The target is a DUF4160 domain-containing protein from Campylobacterales: MNLPTVLRVDGFRFFFFSDEHLPIHIHVEKGDGYMRVELETFKVTKKYKLSTNDEKKILALIEEHQHELMGAWHEYFNC

The starting binder is a nanobody (VHH), numbered sequentially along the chain rather than by an antibody scheme: EVQLVESGGGLVQAGGSLRLSCVASGIIIKNRIMAWYRQPPGNERDWVATIFTGTINYADSVKGRFTVSRDNAKNTLYLQMNSLEPEDTATYYCWDNANNIWGQGTLVTVSS

Structure prediction before any mutation:
Amino acid sequence: MNLPTVLRVDGFRFFFFSDEHLPIHIHVEKGDGYMRVELETFKVTKKYKLSTNDEKKILALIEEHQHELMGAWHEYFNC
Amino acid sequence: EVQLVESGGGLVQAGGSLRLSCVASGIIIKNRIMAWYRQPPGNERDWVATIFTGTINYADSVKGRFTVSRDNAKNTLYLQMNSLEPEDTATYYCWDNANNIWGQGTLVTVSS
């Protein structure tokens, strides 16, 4: 059920699930760690086994790659 | 103690403008993810805009009419609201992502 991996950087994997719906969420994993973030608001909706430093890096990466992540969402889900 | 205090709300005619302020204490707002939300009477809290380091994202309903900015010297976040419409009537809240802290809100009423 891992569906499209959008970005891999610094040991983080950014992806969507096949059954996503609004608001747009980006899912991020590193080892056993996981975080789910609302893409436009930057609201962290779930976090598990990630350090504060990892969280800061993920949010910065989301900001840096936001156009790519938004584009991938719309391409995958045709909206 | 982290506190966010909104001000600048009031009654304004449709087509008018207001600037809201959110003064922060207990944190330094520079480079933080912060946002504005609003709660129309009898409705859920809606996202308005989020600011990070180099990015400002706006809800479609306010894009082009509202502008977020921050003054790091005054540790204050602003929401400039132009071309106000009655549907912009709401209590506006400032939010800090890192601490998940909200201000008390400031009421904006837009009359037709």

The site on the target combines a loop (L39, E40, T41), the strand that follows it (F42, K43, V44) and a helical surface (L59, E63, E64, Q66). It offers a hydrophobic patch at F42 and L59, bordered by polar side chains and accessible backbone. The nanobody meets it mostly with CDR2, helped by I33 in CDR1, W47 in the framework, and W95 and N97 in CDR3. All structures and changes in binding described here are computed predictions, with nothing measured at the bench. Each trial makes one substitution in the template, meaning the best design so far, and a higher score means a better predicted interface.

Trial 1 is T53H, in CDR2. The binder's T53 hydrogen bonds to target E63 through both its backbone and its side chain. The variant scores far below the template and is dropped. It has no reliably predicted position on the target, so there are no new contacts to inspect. A small hydroxyl is a good partner for a carboxylate, and the bulkier imidazole probably cannot reproduce that geometry.

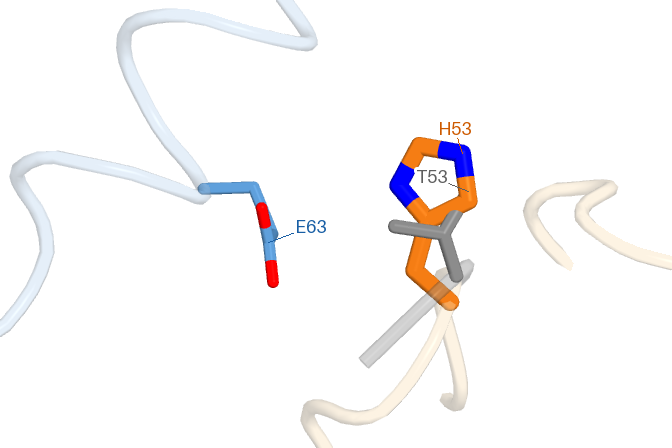
T53H beside target E63, with the old side chain in gray, the new one in orange and the target in blue. Dashes in these pictures mark polar contacts in a single prediction; a bond that most other predictions lack is treated as absent in the text.

Trial 2 makes F52Y, adding a hydroxyl to a CDR2 ring that rests against target F42, L59, A60 and E63. This one scores below the template, so phenylalanine stays. How the variant would sit on the target is uncertain. One plausible cost is fitting a longer, more polar side chain into a largely hydrophobic spot.

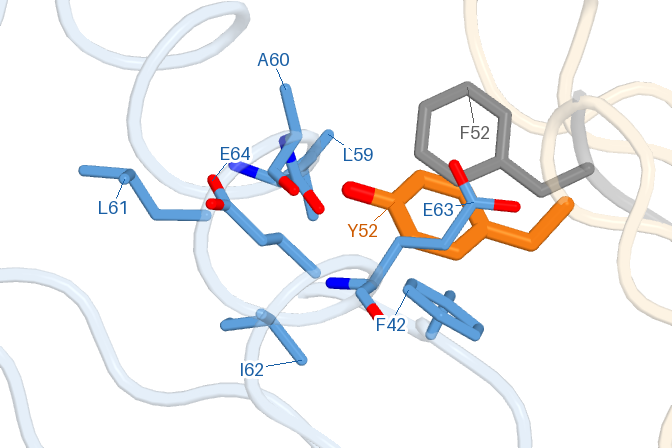
F52Y overlaid on the template's pose, among target residues including F42, L59, A60 and E63.

Trial 3 moves to CDR3 with N97S. The binder's asparagine forms a hydrogen bond with the backbone of target F42, in the strand. Serine scores far below the template and is not kept. The prediction gives no dependable complex, but serine is shorter than asparagine and may simply fail to reach that backbone.

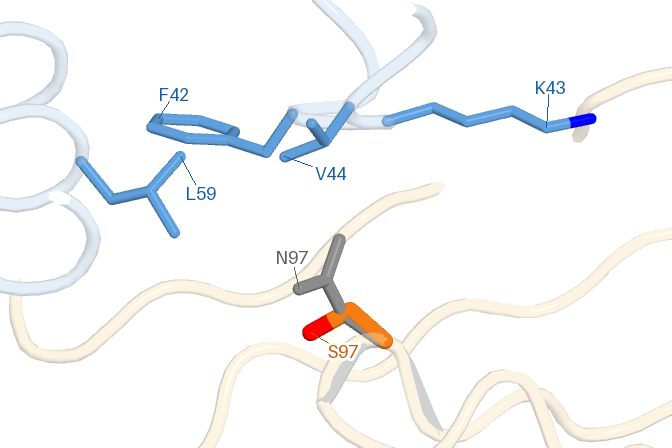
N97S superimposed on the template's pose, with target F42, K43, V44 and L59.

In trial 4, F52L puts an aliphatic side chain in place of the ring that touches target F42, L59, A60 and E63. It scores above the template and takes its place. L52 still lies against target F42 and E63 but gives up L59 and A60. Nearby, the binder's T55 gains a hydrogen bond to target Q66 while losing its packing against E63. The smaller residue may let CDR2 settle into a better hydrogen-bonding position, which would explain how touching less of the target can help.

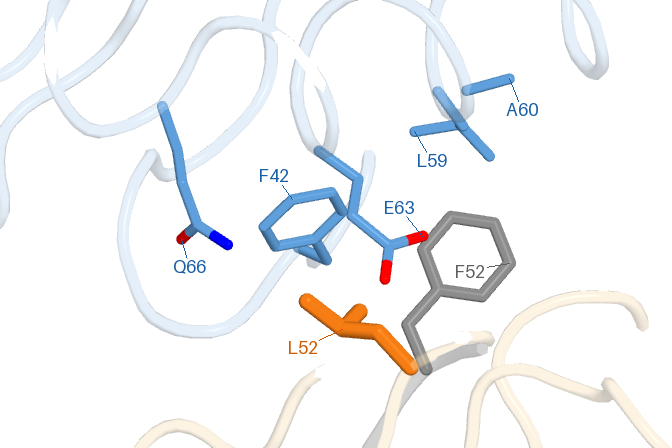
F52L with target F42, L59, A60, E63 and Q66.

Trial 5 tries T53K on the F52L template, replacing the threonine whose hydroxyl and backbone both bond to target E63. The result is a score far below the template, and T53 is retained. No trustworthy pose emerges. Lysine next to glutamate looks attractive on paper, but taken with histidine, this suggests that the position needs a short, precisely placed donor more than a complementary charge.

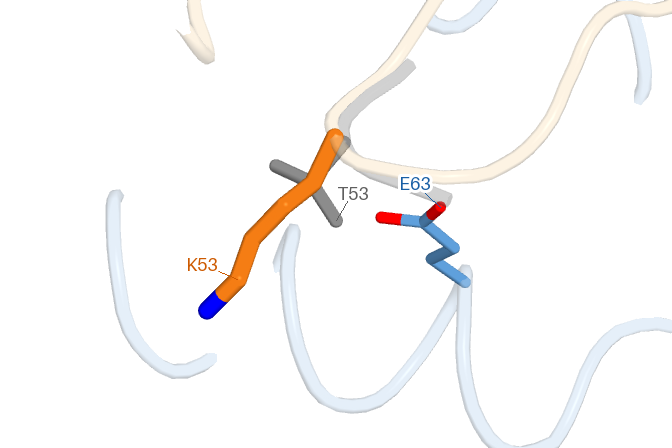
T53K laid over the template's pose, next to target E63.

Trial 6, L52I, swaps the leucine contacting target F42 and E63 for its isomer. It scores far below the template, so leucine remains. I52 touches the same target residues, but the binder's T55 loses its backbone hydrogen bond to target E63. Isoleucine branches closer to the main chain, which could nudge the loop out of register. A conservative substitution can make itself felt several residues away.

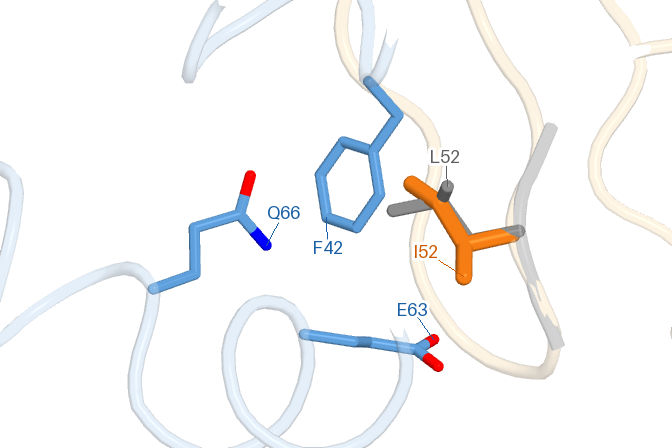
L52I with target F42, E63 and Q66.

Trial 7 is N57D. This CDR2 asparagine bridges two parts of the site, hydrogen bonding to the backbone of target E40 and to target Q66. With aspartate, the design scores far below the template and is discarded. Its placement is unresolved, so any explanation rests on chemistry: aspartate keeps the shape, but removes the amide's donor group and brings a negative charge close to target E40.

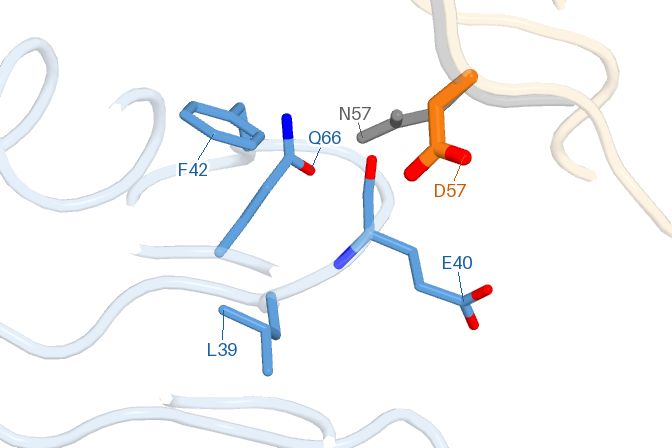
N57D overlaid on the template's pose, with target L39, E40, F42 and Q66.

Trial 8 makes L52M, offering a flexible, unbranched chain where leucine meets target F42 and E63. Methionine scores far below the template, which keeps L52. Both contacts survive, and the binder's T53 now also packs against target E63, but the backbone bond from T55 to that glutamate disappears. Isoleucine loses the same bond, so the shape of residue 52 seems to matter for how it positions the rest of CDR2.

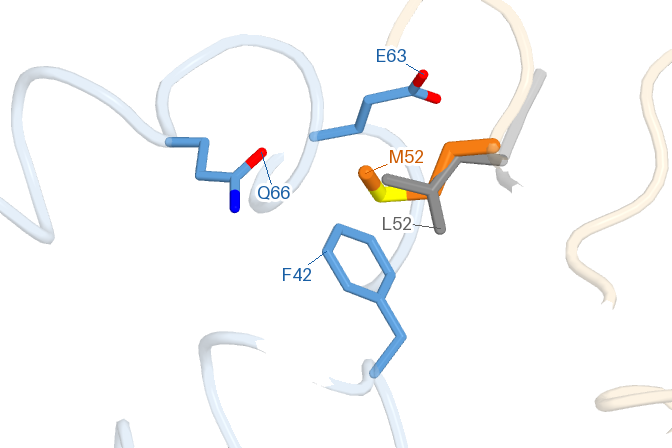
L52M alongside target F42, E63 and Q66.

In trial 9, N57F places an aromatic ring where the binder's amide links the target's E40 backbone and Q66. The score falls far below the template's, and the substitution is rejected. The binder cannot be placed with confidence. A phenyl ring can make neither of the original hydrogen bonds, and its extra hydrophobic surface apparently does not compensate.

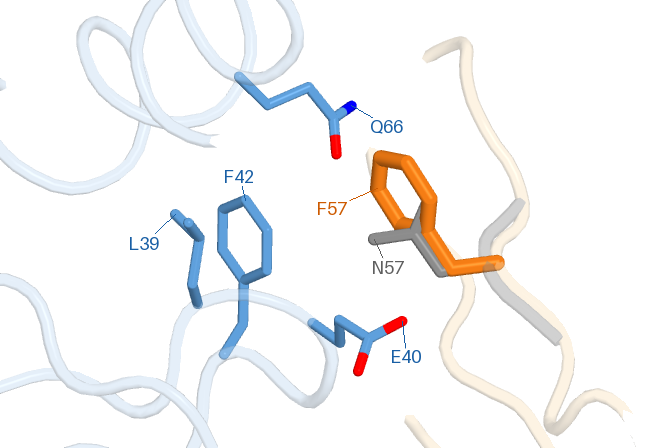
N57F superimposed on the template's pose, near target L39, E40, F42 and Q66.

Trial 10, N57S, tests a small, neutral, polar residue in that same bridge between target E40 and Q66. It too scores far below the template, leaving N57 in place. Again the predicted arrangement is too uncertain to read. Serine can hydrogen bond, but one short hydroxyl is unlikely to span both partners as the amide does.

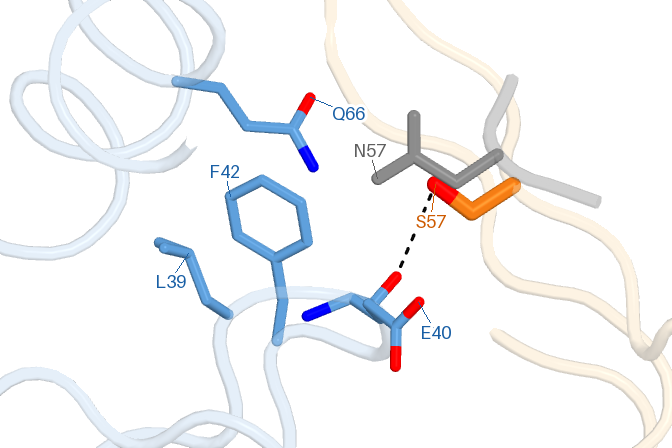
N57S with target L39, E40, F42 and Q66.

Trial 11 is G54R, at a CDR2 glycine that contacts target E63 through a backbone hydrogen bond. Arginine scores above the template, which now becomes F52L/G54R. The backbone bond persists and the new side chain adds no direct contact, so the contacts do not explain the gain. A positive charge near target E63 and E64 may give some longer-range attraction.

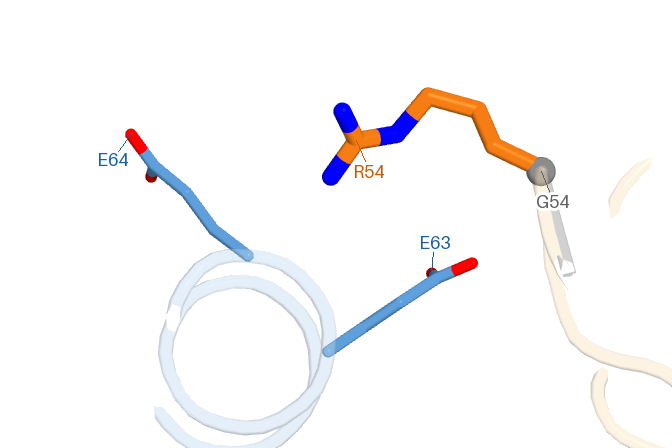
G54R beside target E63 and E64.

Trial 12 makes T55L. In the template, this CDR2 threonine bonds to target E63 through its backbone, and to both E63 and Q66 through its hydroxyl. The variant scores below the template and is set aside. L55 retains only the backbone bond. The likely cost is the missing hydroxyl, since leucine has nothing to offer those two polar side chains in its place.

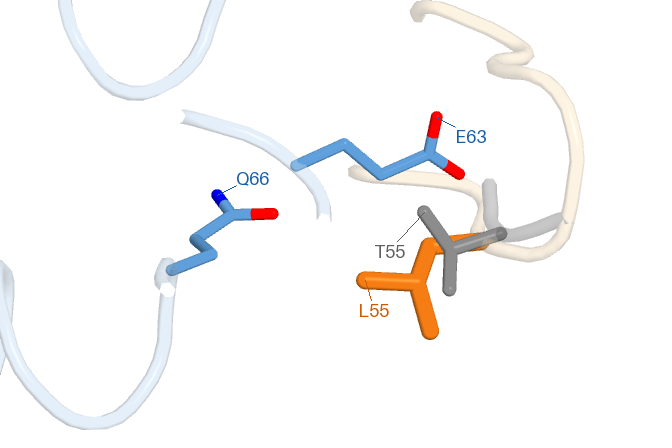
T55L with target E63 and Q66.

Trial 13, N97M, replaces the CDR3 amide that bonds to the backbone of target F42 with a longer thioether. It scores far below the template and goes no further. There is no credible pose to examine, but methionine has no side-chain donor, so it presumably leaves the target's backbone without its partner.

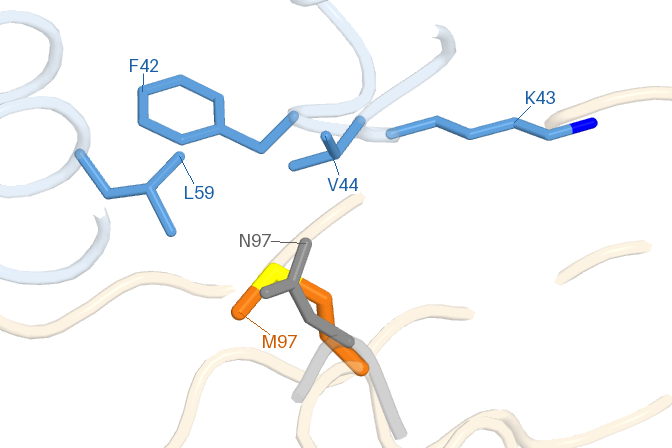
N97M near target F42, K43, V44 and L59.

In trial 14, N97Q adds one methylene to the same asparagine, the partner of the target's F42 backbone. Glutamine scores above the template and is carried forward, giving F52L/G54R/N97Q. Q97 bonds to that same backbone. Read alongside serine and methionine, this points to a need for an amide with enough reach. The extra length may improve the bond's geometry, although the contacts alone do not distinguish glutamine from asparagine.

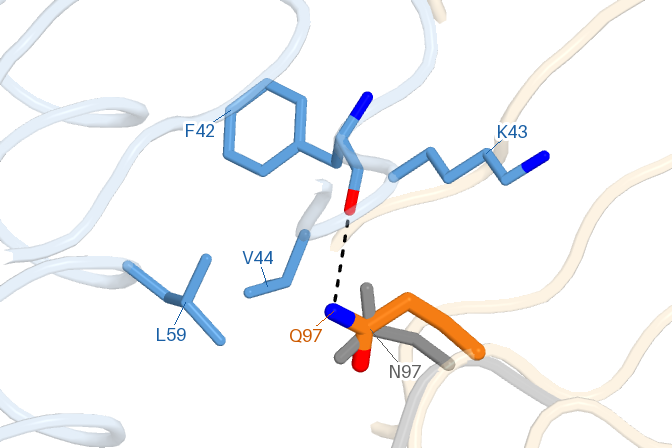
N97Q with target F42, K43, V44 and L59.

Trial 15 is R54K, exchanging one cation for another at the binder position whose backbone bonds to target E63. The two designs score about level, and the template keeps arginine. K54 preserves the backbone bond. That fits a general benefit from positive charge near the acidic helix, though it does not rule out a benefit from simply replacing a flexible glycine.

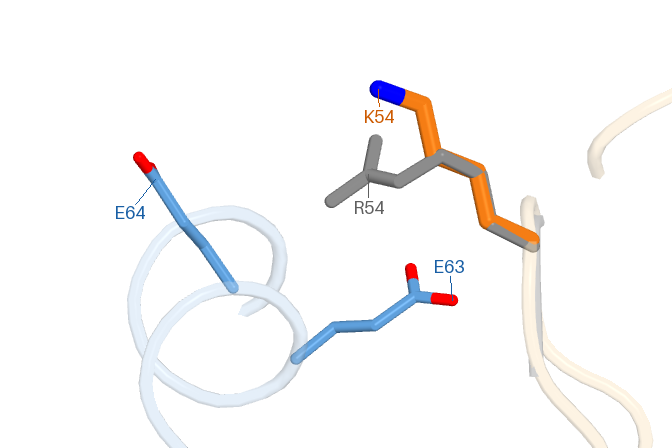
R54K next to target E63 and E64.

Trial 16 turns to CDR1 with I33V, trimming a carbon from the side chain that sits against target F42 and L59. Valine scores below the template, so I33 stays. V33 only grazes target F42 and no longer reaches L59. The full length of isoleucine appears to be useful for covering this hydrophobic patch.

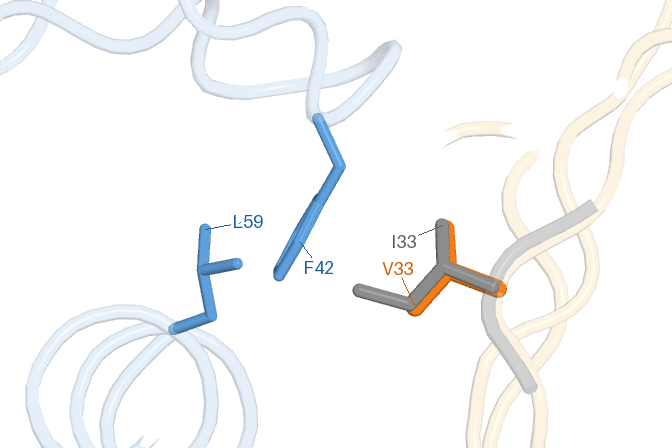
I33V with target F42 and L59.

Trial 17, N57R, puts a long, positively charged donor in place of the asparagine that bonds to the target's E40 backbone and Q66. This design scores far below the template and is not adopted. Yet R57 keeps both hydrogen bonds and adds packing against target E40, so the contacts do not account for the drop. Fitting so long a side chain into a gap suited to asparagine may carry a cost in strain or lost flexibility.

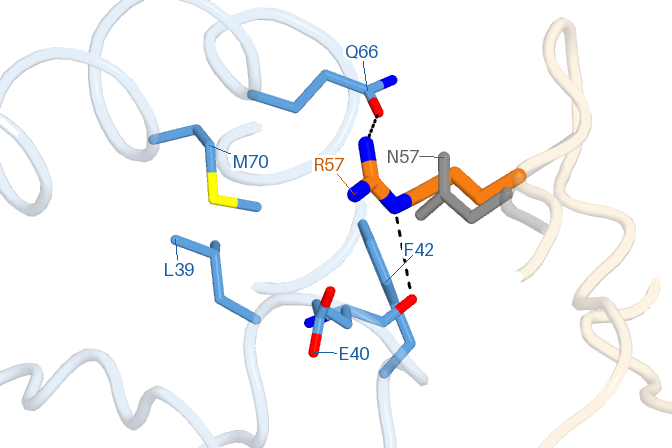
N57R among target L39, E40, F42, Q66 and M70.

The best design overall is F52L/G54R/N97Q, which scores far above the starting nanobody and has a confidently predicted interface: EVQLVESGGGLVQAGGSLRLSCVASGIIIKNRIMAWYRQPPGNERDWVATILTRTINYADSVKGRFTVSRDNAKNTLYLQMNSLEPEDTATYYCWDQANNIWGQGTLVTVSS

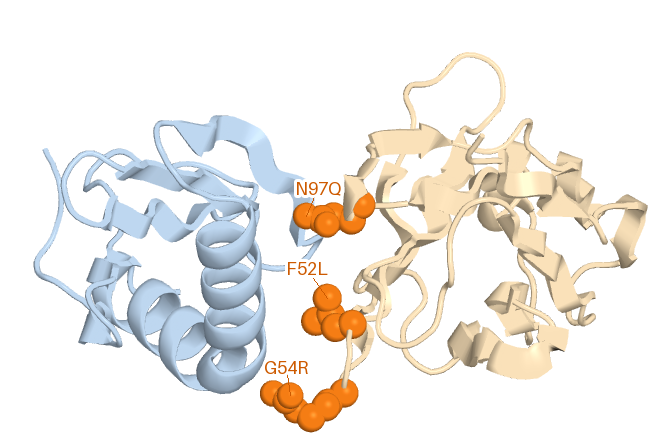
The final complex, with the target in pale blue, the binder in pale orange and the F52L/G54R/N97Q side chains as orange spheres.

Against this target, the predictions favor a closely fitted set of hydrogen bonds from CDR2. The binder's backbone at positions 53, 54 and 55 gathers around target E63, with threonine hydroxyls at 53 and 55 adding to the network and T55 also reaching target Q66. Position 54 does about equally well with arginine or lysine. On the loop and strand, neutral amides are preferred: asparagine at binder position 57 to link the target's E40 backbone with Q66, and glutamine, ahead of asparagine, at 97 for the backbone of target F42.

Around target F42, the favored hydrophobic residues are isoleucine at binder position 33 and leucine at 52. The modelled interface also includes the binder's W47 against target E40 and T41, T50 bonded to the backbone of target T41, and W95 against target K43, though no trial tests alternatives there.

The predictions argue against shortening I33, giving up the hydroxyl at 53 or 55, losing the amide at 57 or 97, and using an aromatic residue, isoleucine or methionine at 52. They also discourage placing a cation wherever the target has a glutamate. Positive charge is favored at 54, where it displaces no side-chain hydrogen bond, and disfavored at 53 and 57, where a compact polar residue already fits.